Mutating a nanobody against a bacterial cupin domain

The surface this nanobody covers is a run of β-strands and adjoining loops on a bacterial cupin domain-containing protein. It presents exposed backbone along with a mixture of hydrophobic, polar and charged side chains.

The target's sequence: MALDAHAAPSEHFTGVAHVERQFRNGDPARASGASVTFEPGARTVWHLHPLGQTLIVTSGTGWVQQWGESKQTIEAGDVVTIPPGVKHWHGATATTAMTHVAIQEELDGHTVEWMDAVSAEPCDAN

The starting nanobody, 126 residues long: QVQLVESGGGLVQAGGSLRLSCAASGRTSSIKTMGWYRQAPGKQRELVAAITSGDAIIYGDFVKGRFTISRGNAKNTVYLQMNSLSVEDTAVYYCAAALKLPSDGYFPEEDEMDYWGQGTQVTVSS

The two are predicted to dock like this:
Amino acid sequence: MALDAHAAPSEHFTGVAHVERQFRNGDPARASGASVTFEPGARTVWHLHPLGQTLIVTSGTGWVQQWGESKQTIEAGDVVTIPPGVKHWHGATATTAMTHVAIQEELDGHTVEWMDAVSAEPCDAN
Amino acid sequence: QVQLVESGGGLVQAGGSLRLSCAASGRTSSIKTMGWYRQAPGKQRELVAAITSGDAIIYGDFVKGRFTISRGNAKNTVYLQMNSLSVEDTAVYYCAAALKLPSDGYFPEEDEMDYWGQGTQVTVSS
């Protein structure tokens, strides 16, 4: 039986977002990023960054959660570092918008791996 | 193959509104994202708004709440409601569609769009 690769997400985020101030540094630099505002209830799917990610919260209140850990509140002024290879998600709270700058680095042509679909099918472990 | 046909452009006074529509035909079930770009004379094409097959929405930074993207009942049509128009909104507006989620971001870059309409002119008079 083929490996279960069918769970790729159909979305990278849910809800409504606003993107501004994107950048991608030129060779040989590998950093890229953007300022993103998530409207209330908007959030990313689970994903990872091969070289990690830095979030700098500039406005509002949101959440970040690393796989296997409790959801953590993030607020304007916070700097959040997510280790390389760690699945996580981030977004706004249900009631408050959140803006952050997201910064990551390219490794072997990639900055992100989208790991799981939000509506992941249960494994047939019967 | 996918074909995209825009309509709804025209001449409008500053402060006015227009509604653009884009109808997709052909193999539309593989479309992951539809959206709107615009290009003013002498300027680069820029994102206006995009909506995914799962209804996630992203707006470009100049939109500032003035425009709203939505999908029609048939799911193969997207609309752009444009309010509070100003002379700076004068441009050719293009419908675009992508068959894949973006490799490195929340929405497809211009060069990740697989299909383009022929464009519809929006002219805002002062």
């Amino acid at each position: 039986m083929a490996l279960d690769a069918h769970a790729a997400p159909s979305e990278h985020f849910t809800g409504v977002a606003h993107v501004e101030r994107q950048f991608r540094n030129g060779d040989p630099a590998r950093a890229s990023g953007a300022s993103v505002t998530f409207e209330p209830g908007a959030r990313t799917v689970w994903h990872l960054h091969p070289l990690g990610q830095t979030l700098i919260v500039t406005s509002g209140t949101g959440w970040v959660q690393q796989w296997g850990e409790s959801k953590q509140t993030i607020e304007a002024g916070d700097v959040v570092t997510i280790p390389p290879g760690v699945k996580h998600w981030h977004g706004a709270t249900a009631t408050t918008a959140m803006t952050h700058v997201a910064i990551q680095e390219e490794l072997d042509g990639h900055t992100v791996e989208w790991m799981d679909a939000v509506s992941a099918e249960p494994c047939d472990a019967n | 193959q996918v074909q995209l046909v825009e309509s709804g452009g025209g001449l409008v006074q500053a402060g006015g509104s227009l509604r653009l529509s884009c109808a997709a035909s052909g193999r539309t079930s593989s479309i992951k994202t539809m959206g709107w770009y615009r290009q003013a004379p002498g300027k680069q094409r820029e994102l206006v708004a995009a909506i995914t097959s799962g209804d996630a929405i992203i707006y470009g930074d100049f939109v500032k709440g003035r425009f709203t993207i939505s999908r029609g009942n048939a799911k193969n049509t997207v609309y752009l409601q444009m309010n509070s128009l100003s002379v700076e909104d004068t441009a050719v507006y293009y419908c675009a569609a992508a068959l894949k989620l973006p490799s490195d971001g929340y929405f497809p870059e211009e060069d990740e769009m697989d299909y383009w309409g022929q464009g519809t002119q929006v002219t805002v008079s002062s």

Residues are numbered sequentially along each chain, without an antibody numbering scheme. All structures and binding outcomes here are computed, not measured. Each mutant is built from the best design so far, its parent, and compared with it.

In the binder's CDR3 loop, Tyr106 rests against target Phe13, Val36, Thr44 and Trp114. Does Tyr106→Gly improve binding, or is it a liability? It is predicted to be a severe liability. No reliable complex emerges, probably because glycine strips away a broad packing surface and loosens the loop.

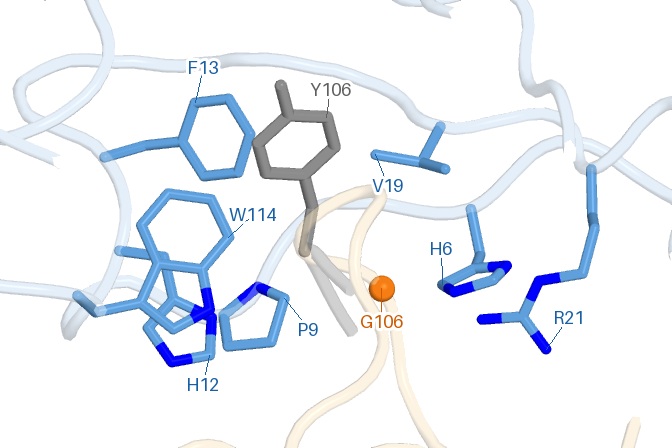
Tyr106→Gly near target Phe13, Val19 and Trp114, with the old side chain gray, the new residue orange and the target's residues blue. These views use one predicted model apiece and draw its polar contacts as dashes; the text follows the consensus of the predictions, so the two can differ.

In CDR2, the backbone of Gly54 hydrogen-bonds to target Glu11. Which binds more tightly, Gly54→Lys or the parent? The parent, by a wide predicted margin. The mutant finds no convincing position. Although lysine complements glutamate's charge, this spot may need glycine's small size or flexibility.

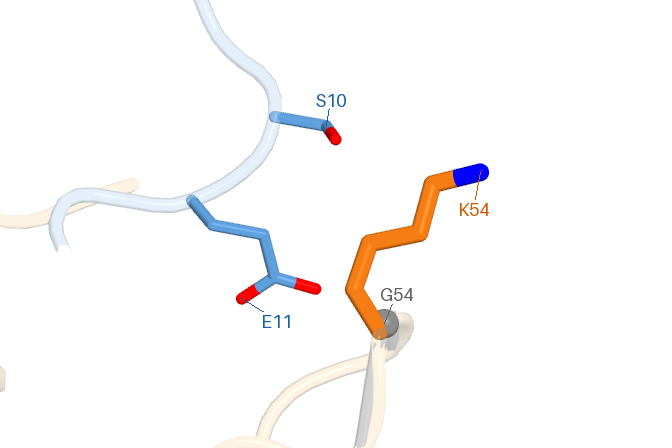
Gly54→Lys laid onto the parent's pose, beside target Ser10 and Glu11.

The binder's Thr52 also hydrogen-bonds to target Glu11. How would Thr52→His change engagement? Modelled engagement weakens sharply, and the binder's placement becomes uncertain. The ring may not fit where the small hydroxyl does.

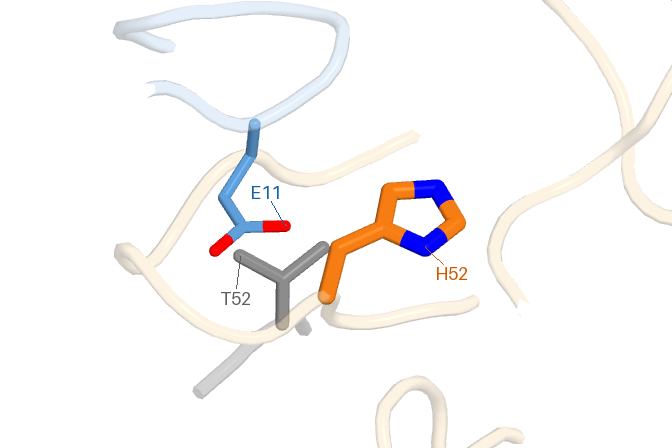
Thr52→His beside target Glu11.

Thr33 in CDR1 makes no steady contact, while Glu109 in CDR3 grazes target Gln22. Is Thr33→Val/Glu109→Ser a stronger binder or a weaker one? A much weaker one, in the prediction, with no dependable pose. Such sparse contacts do not explain the loss, and neither mutation can be singled out.

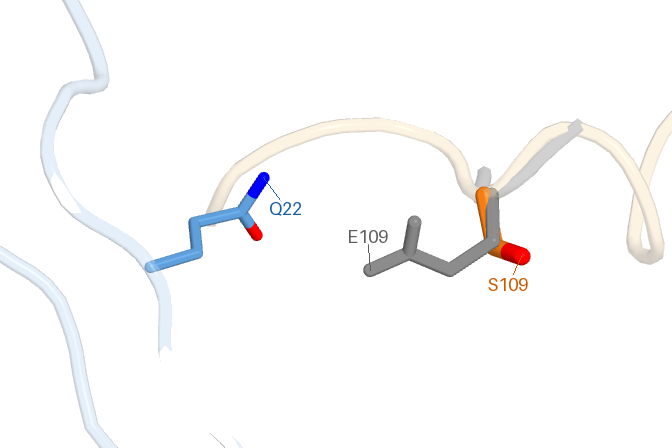
Glu109→Ser laid onto the parent's pose, near target Gln22.

Pro102 in CDR3 lies against target His12. Does Pro102→Arg help or hurt? It badly hurts predicted binding, leaving no clear docking arrangement. Proline's rigidity may be holding the loop in shape.

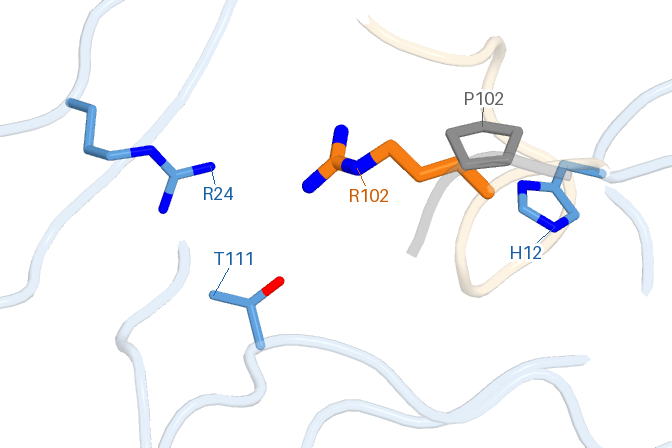
Pro102→Arg laid onto the parent's pose, with target His12, Arg24 and Thr111.

An aromatic ring could also meet target His12 where that proline does. Which holds on more tightly, Pro102→Tyr or the parent? The parent is expected to, by far. This mutant cannot be placed reliably either, which suggests a need for proline's compact, constrained shape.

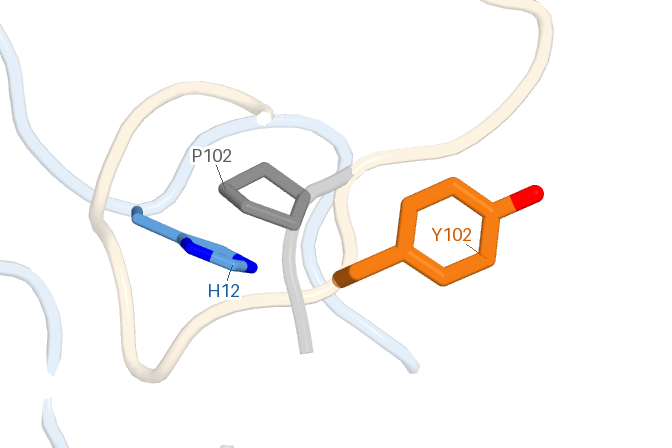
Pro102→Tyr laid onto the parent's pose, beside target His12.

The binder's Tyr59 touches target Val16 and His18 and pairs its backbone with Ala17 and Val19, while its Leu101 covers target Ser10, Glu11 and His12. What does Tyr59→Phe/Leu101→His do to engagement? Computed engagement falls steeply, and the complex is poorly defined. The lost hydroxyl, the replaced leucine or both could be responsible.

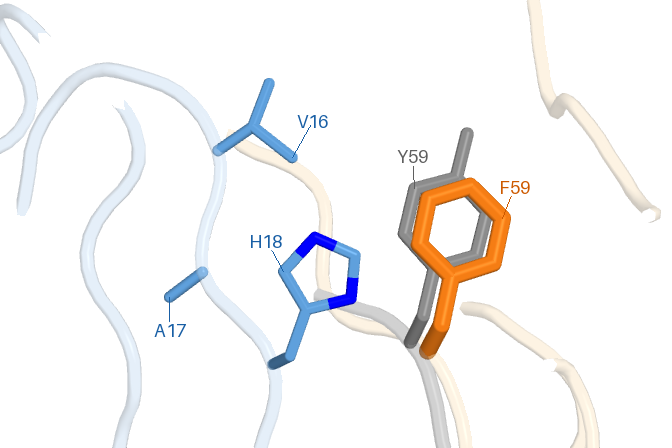
Tyr59→Phe laid onto the parent's pose, along target Val16, Ala17 and His18.

Ser103 in CDR3 only brushes target Val112 and Trp114. Is Ser103→Arg stronger or weaker than the parent? It is predicted to be stronger, and becomes the new parent. Arginine leans on target His110 and hydrogen-bonds to it, while its backbone bonds to target Trp114. Its length plausibly reaches surface that serine cannot.

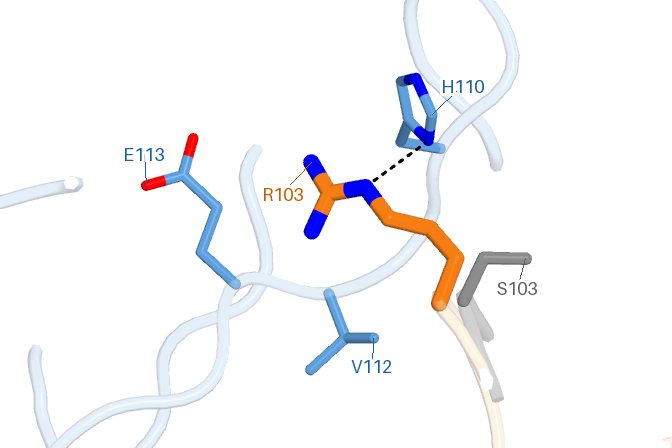
Ser103→Arg with target His110, Val112 and Glu113.

Return to the binder's Leu101, against the target loop from Ser10 to His12. Is Leu101→Phe an improvement or a liability? A large liability for modelled binding, with no trustworthy pose. Both residues are hydrophobic, so size or shape probably matters here.

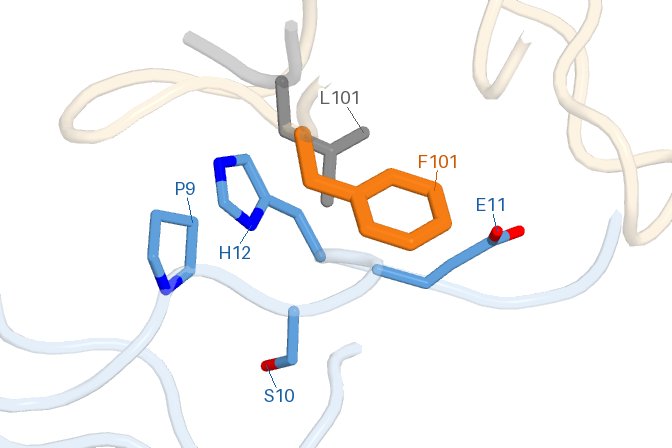
Leu101→Phe beside target Pro9, Ser10, Glu11 and His12.

The binder's Tyr59 still runs along target Val16 to Val19. Which binds more tightly, Tyr59→Asn or the parent? The prediction heavily favors the parent and leaves the mutant's position unresolved. In this pose, the ring's packing may support the backbone pairing.

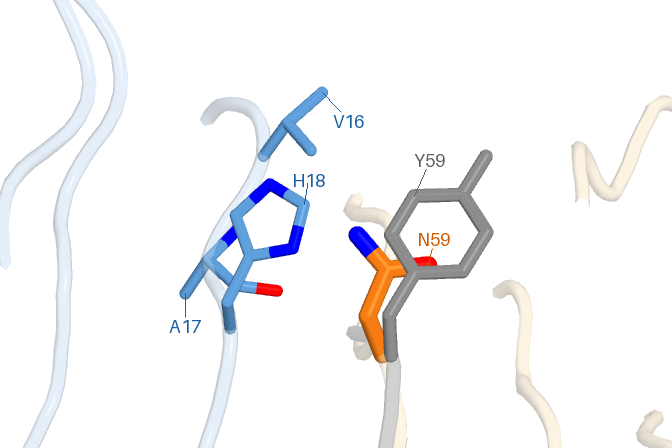
Tyr59→Asn laid onto the parent's pose, along target Val16, Ala17 and His18.

The binder's Arg103 bonds to target His110 and Trp114. How would Arg103→Pro alter engagement? It greatly weakens predicted engagement, and no credible complex forms. Proline gives up arginine's reach and may bend the backbone away from target Trp114.

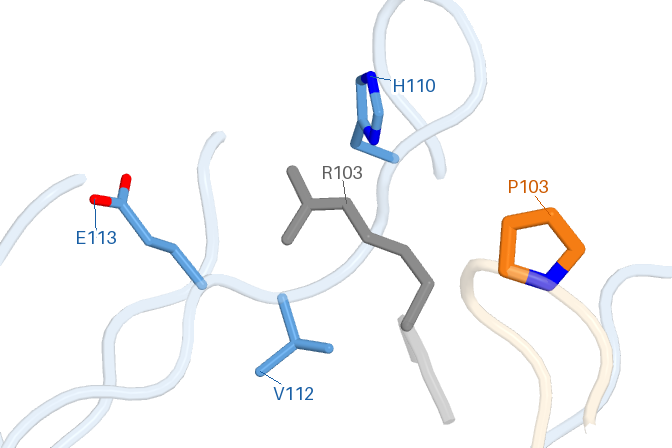
Arg103→Pro with target His110, Val112 and Glu113.

Tyr59→His puts a smaller ring where tyrosine meets target Val16 and His18. Is this binder stronger or weaker? Weaker, as computed. The pose shifts, and His59 keeps only the backbone pairing with target Val19. The binder's Ile57 and Tyr106 gain contacts with that valine, but Ile57 leaves target Gly15 and Val16, and Thr52 loses target Glu11. The gains apparently fall short of the losses.

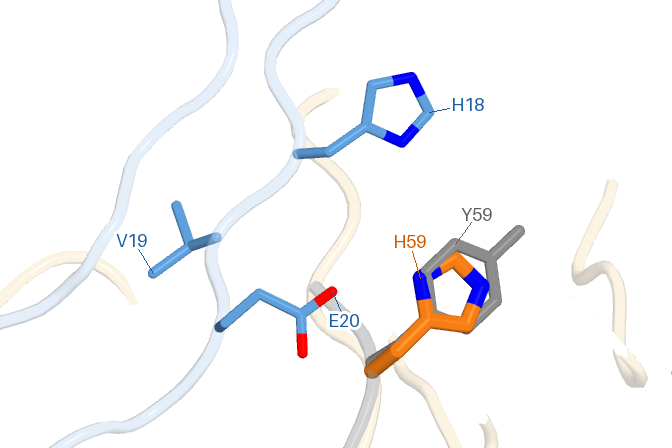
Tyr59→His near target His18, Val19 and Glu20, with the parent laid onto the new pose.

Ala56 in CDR2 touches target Phe13, and Pro108 in CDR3 has no steady partner. Does Ala56→Leu/Pro108→Met improve binding or impair it? It greatly improves predicted binding, and both mutations are carried forward. Leu56 spans target Phe13, Ala17 and Val19, while Met108 makes no steady contact. The pose shifts, so the binder's Lys32 bonds to the backbone of target Ser10, its Ser53 replaces Thr52 in bonding to target Glu11, and its Asp55 meets target Val16 as Ile57 leaves Gly15 and Val16. Filling a hydrophobic patch is a plausible cause, but removing the proline could also reshape CDR3, so neither mutation gets sole credit.

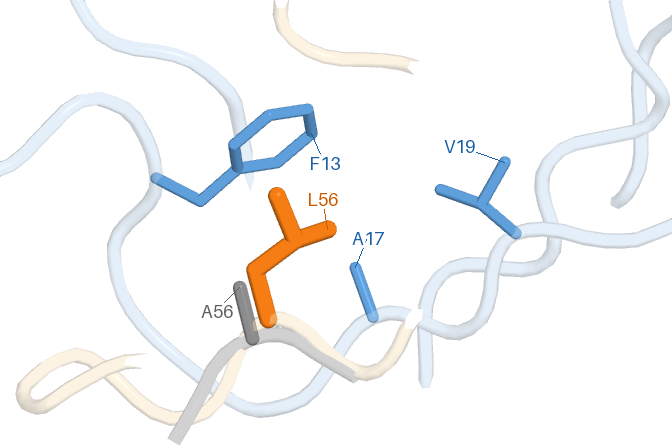
Ala56→Leu near target Phe13, Ala17 and Val19, with the previous parent laid onto the new pose.

The binder's Ile58 now sits against target Val19, and its Glu109 forms a salt bridge with target Arg24. Which binds more tightly, Ile58→Arg/Glu109→His or the parent? The parent, by a large computed margin. The mutant has no settled pose, perhaps because it puts charge on a hydrophobic contact, gives up the salt bridge, or both.

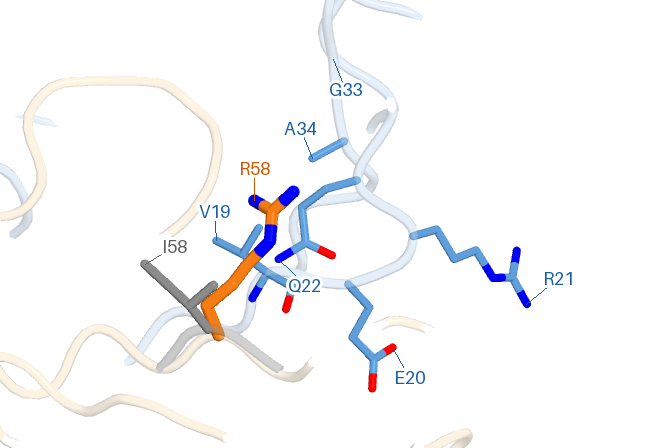
Ile58→Arg laid onto the parent's pose, near target Val19, Glu20, Arg21 and Gln22.

In this parent, Tyr59 touches target Glu20 and bonds through its backbone to target Val19 and Gln22. How would Tyr59→Thr change engagement? It strengthens modelled engagement, and the mutant becomes the parent. Both backbone bonds remain, while the Glu20 contact goes. Threonine favors β-strands and may steady the pairing. The earlier replacements here were made before the parent's pose shifted, when the ring may have mattered more.

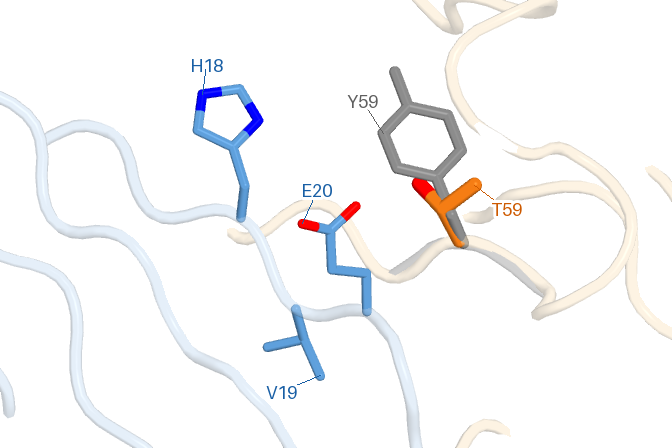
Tyr59→Thr along target His18, Val19 and Glu20.

The binder's Leu56 contacts target Phe13, Ala17 and Val19. Does Leu56→Ile make a stronger binder or a weaker one? A far weaker one is predicted. Isoleucine misses Val19, and the backbone bonds from binder Thr59 to target Gln22 and from binder Pro102 to target His12 disappear. Branching closer to the backbone seems to spoil the fit.

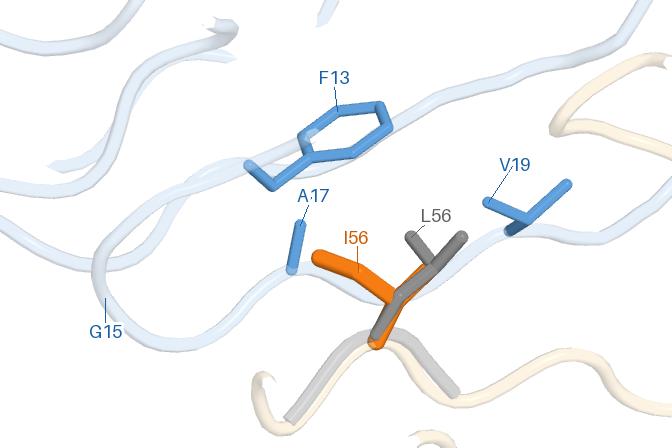
Leu56→Ile with target Phe13, Gly15, Ala17 and Val19.

Leu56→Phe offers a ring to the same patch that leucine covers. Is it a benefit or a liability? A major liability for expected binding. Phenylalanine keeps leucine's partners, but binder Lys32 loses target Ser10, and binder Asp55 loses target Val16 and Ala17. The extra bulk may push neighboring contacts apart.

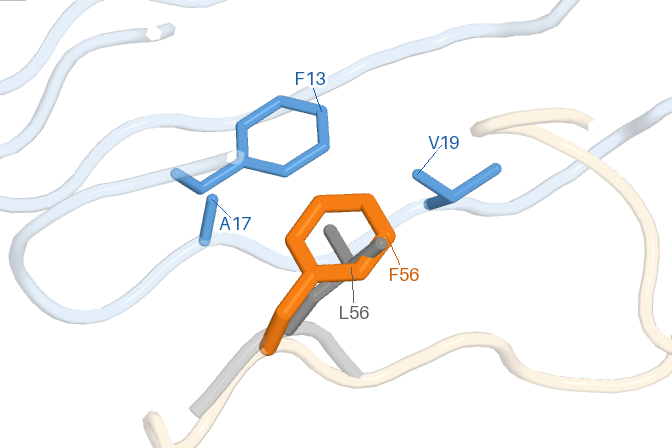
Leu56→Phe with target Phe13, Ala17 and Val19.

Asp55 in CDR2 rests on target Val16 and pairs its backbone with target Ala17. Which binds more tightly, Asp55→Asn or the parent? Neither, as they look about equal in the prediction, and the parent stays. Both contacts persist, suggesting that they do not depend on the charge.

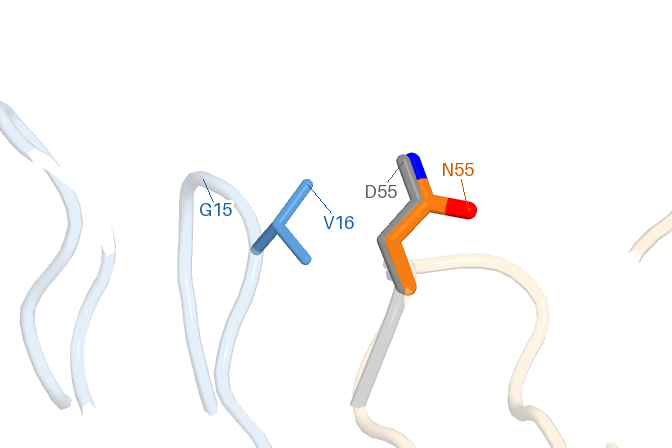
Asp55→Asn beside target Gly15 and Val16.

The best design overall is Ala56→Leu/Tyr59→Thr/Ser103→Arg/Pro108→Met, which has a confidently modelled interface and is predicted to bind far better than the start.

Its sequence: QVQLVESGGGLVQAGGSLRLSCAASGRTSSIKTMGWYRQAPGKQRELVAAITSGDLIITGDFVKGRFTISRGNAKNTVYLQMNSLSVEDTAVYYCAAALKLPRDGYFMEEDEMDYWGQGTQVTVSS

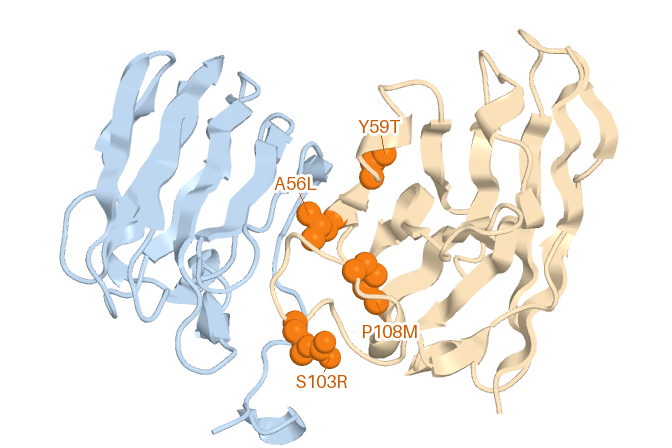
The final complex, with the target pale blue, the binder pale orange and the side chains that differ from the start as orange spheres.

What, then, does this target want? The predictions favor a CDR2 that pairs its backbone with the target strand at Ala17 and Val19. In the final pose, that goes with leucine at binder position 56, strand-friendly threonine at 59, isoleucine retained at 58, and either aspartate or asparagine at 55. The binder's small Ser53 and Gly54 supply hydrogen bonds to target Glu11.

In CDR3, the predictions favor Leu101 and Pro102 against target His12, arginine at 103 beside target Trp114, and a broadly packed tyrosine at 106. The binder's Asp104 bonds to target Thr111, its Phe107 covers target Gln22 to Arg24, and its Glu109 pairs with that arginine, though none of these is tested alone. The predictions argue against extra bulk at binder positions 52, 54, 101 and 102, proline at 103, and losing the ring at 106. At position 56 they call for shape as well as hydrophobicity, since neither isoleucine nor phenylalanine stands in for leucine.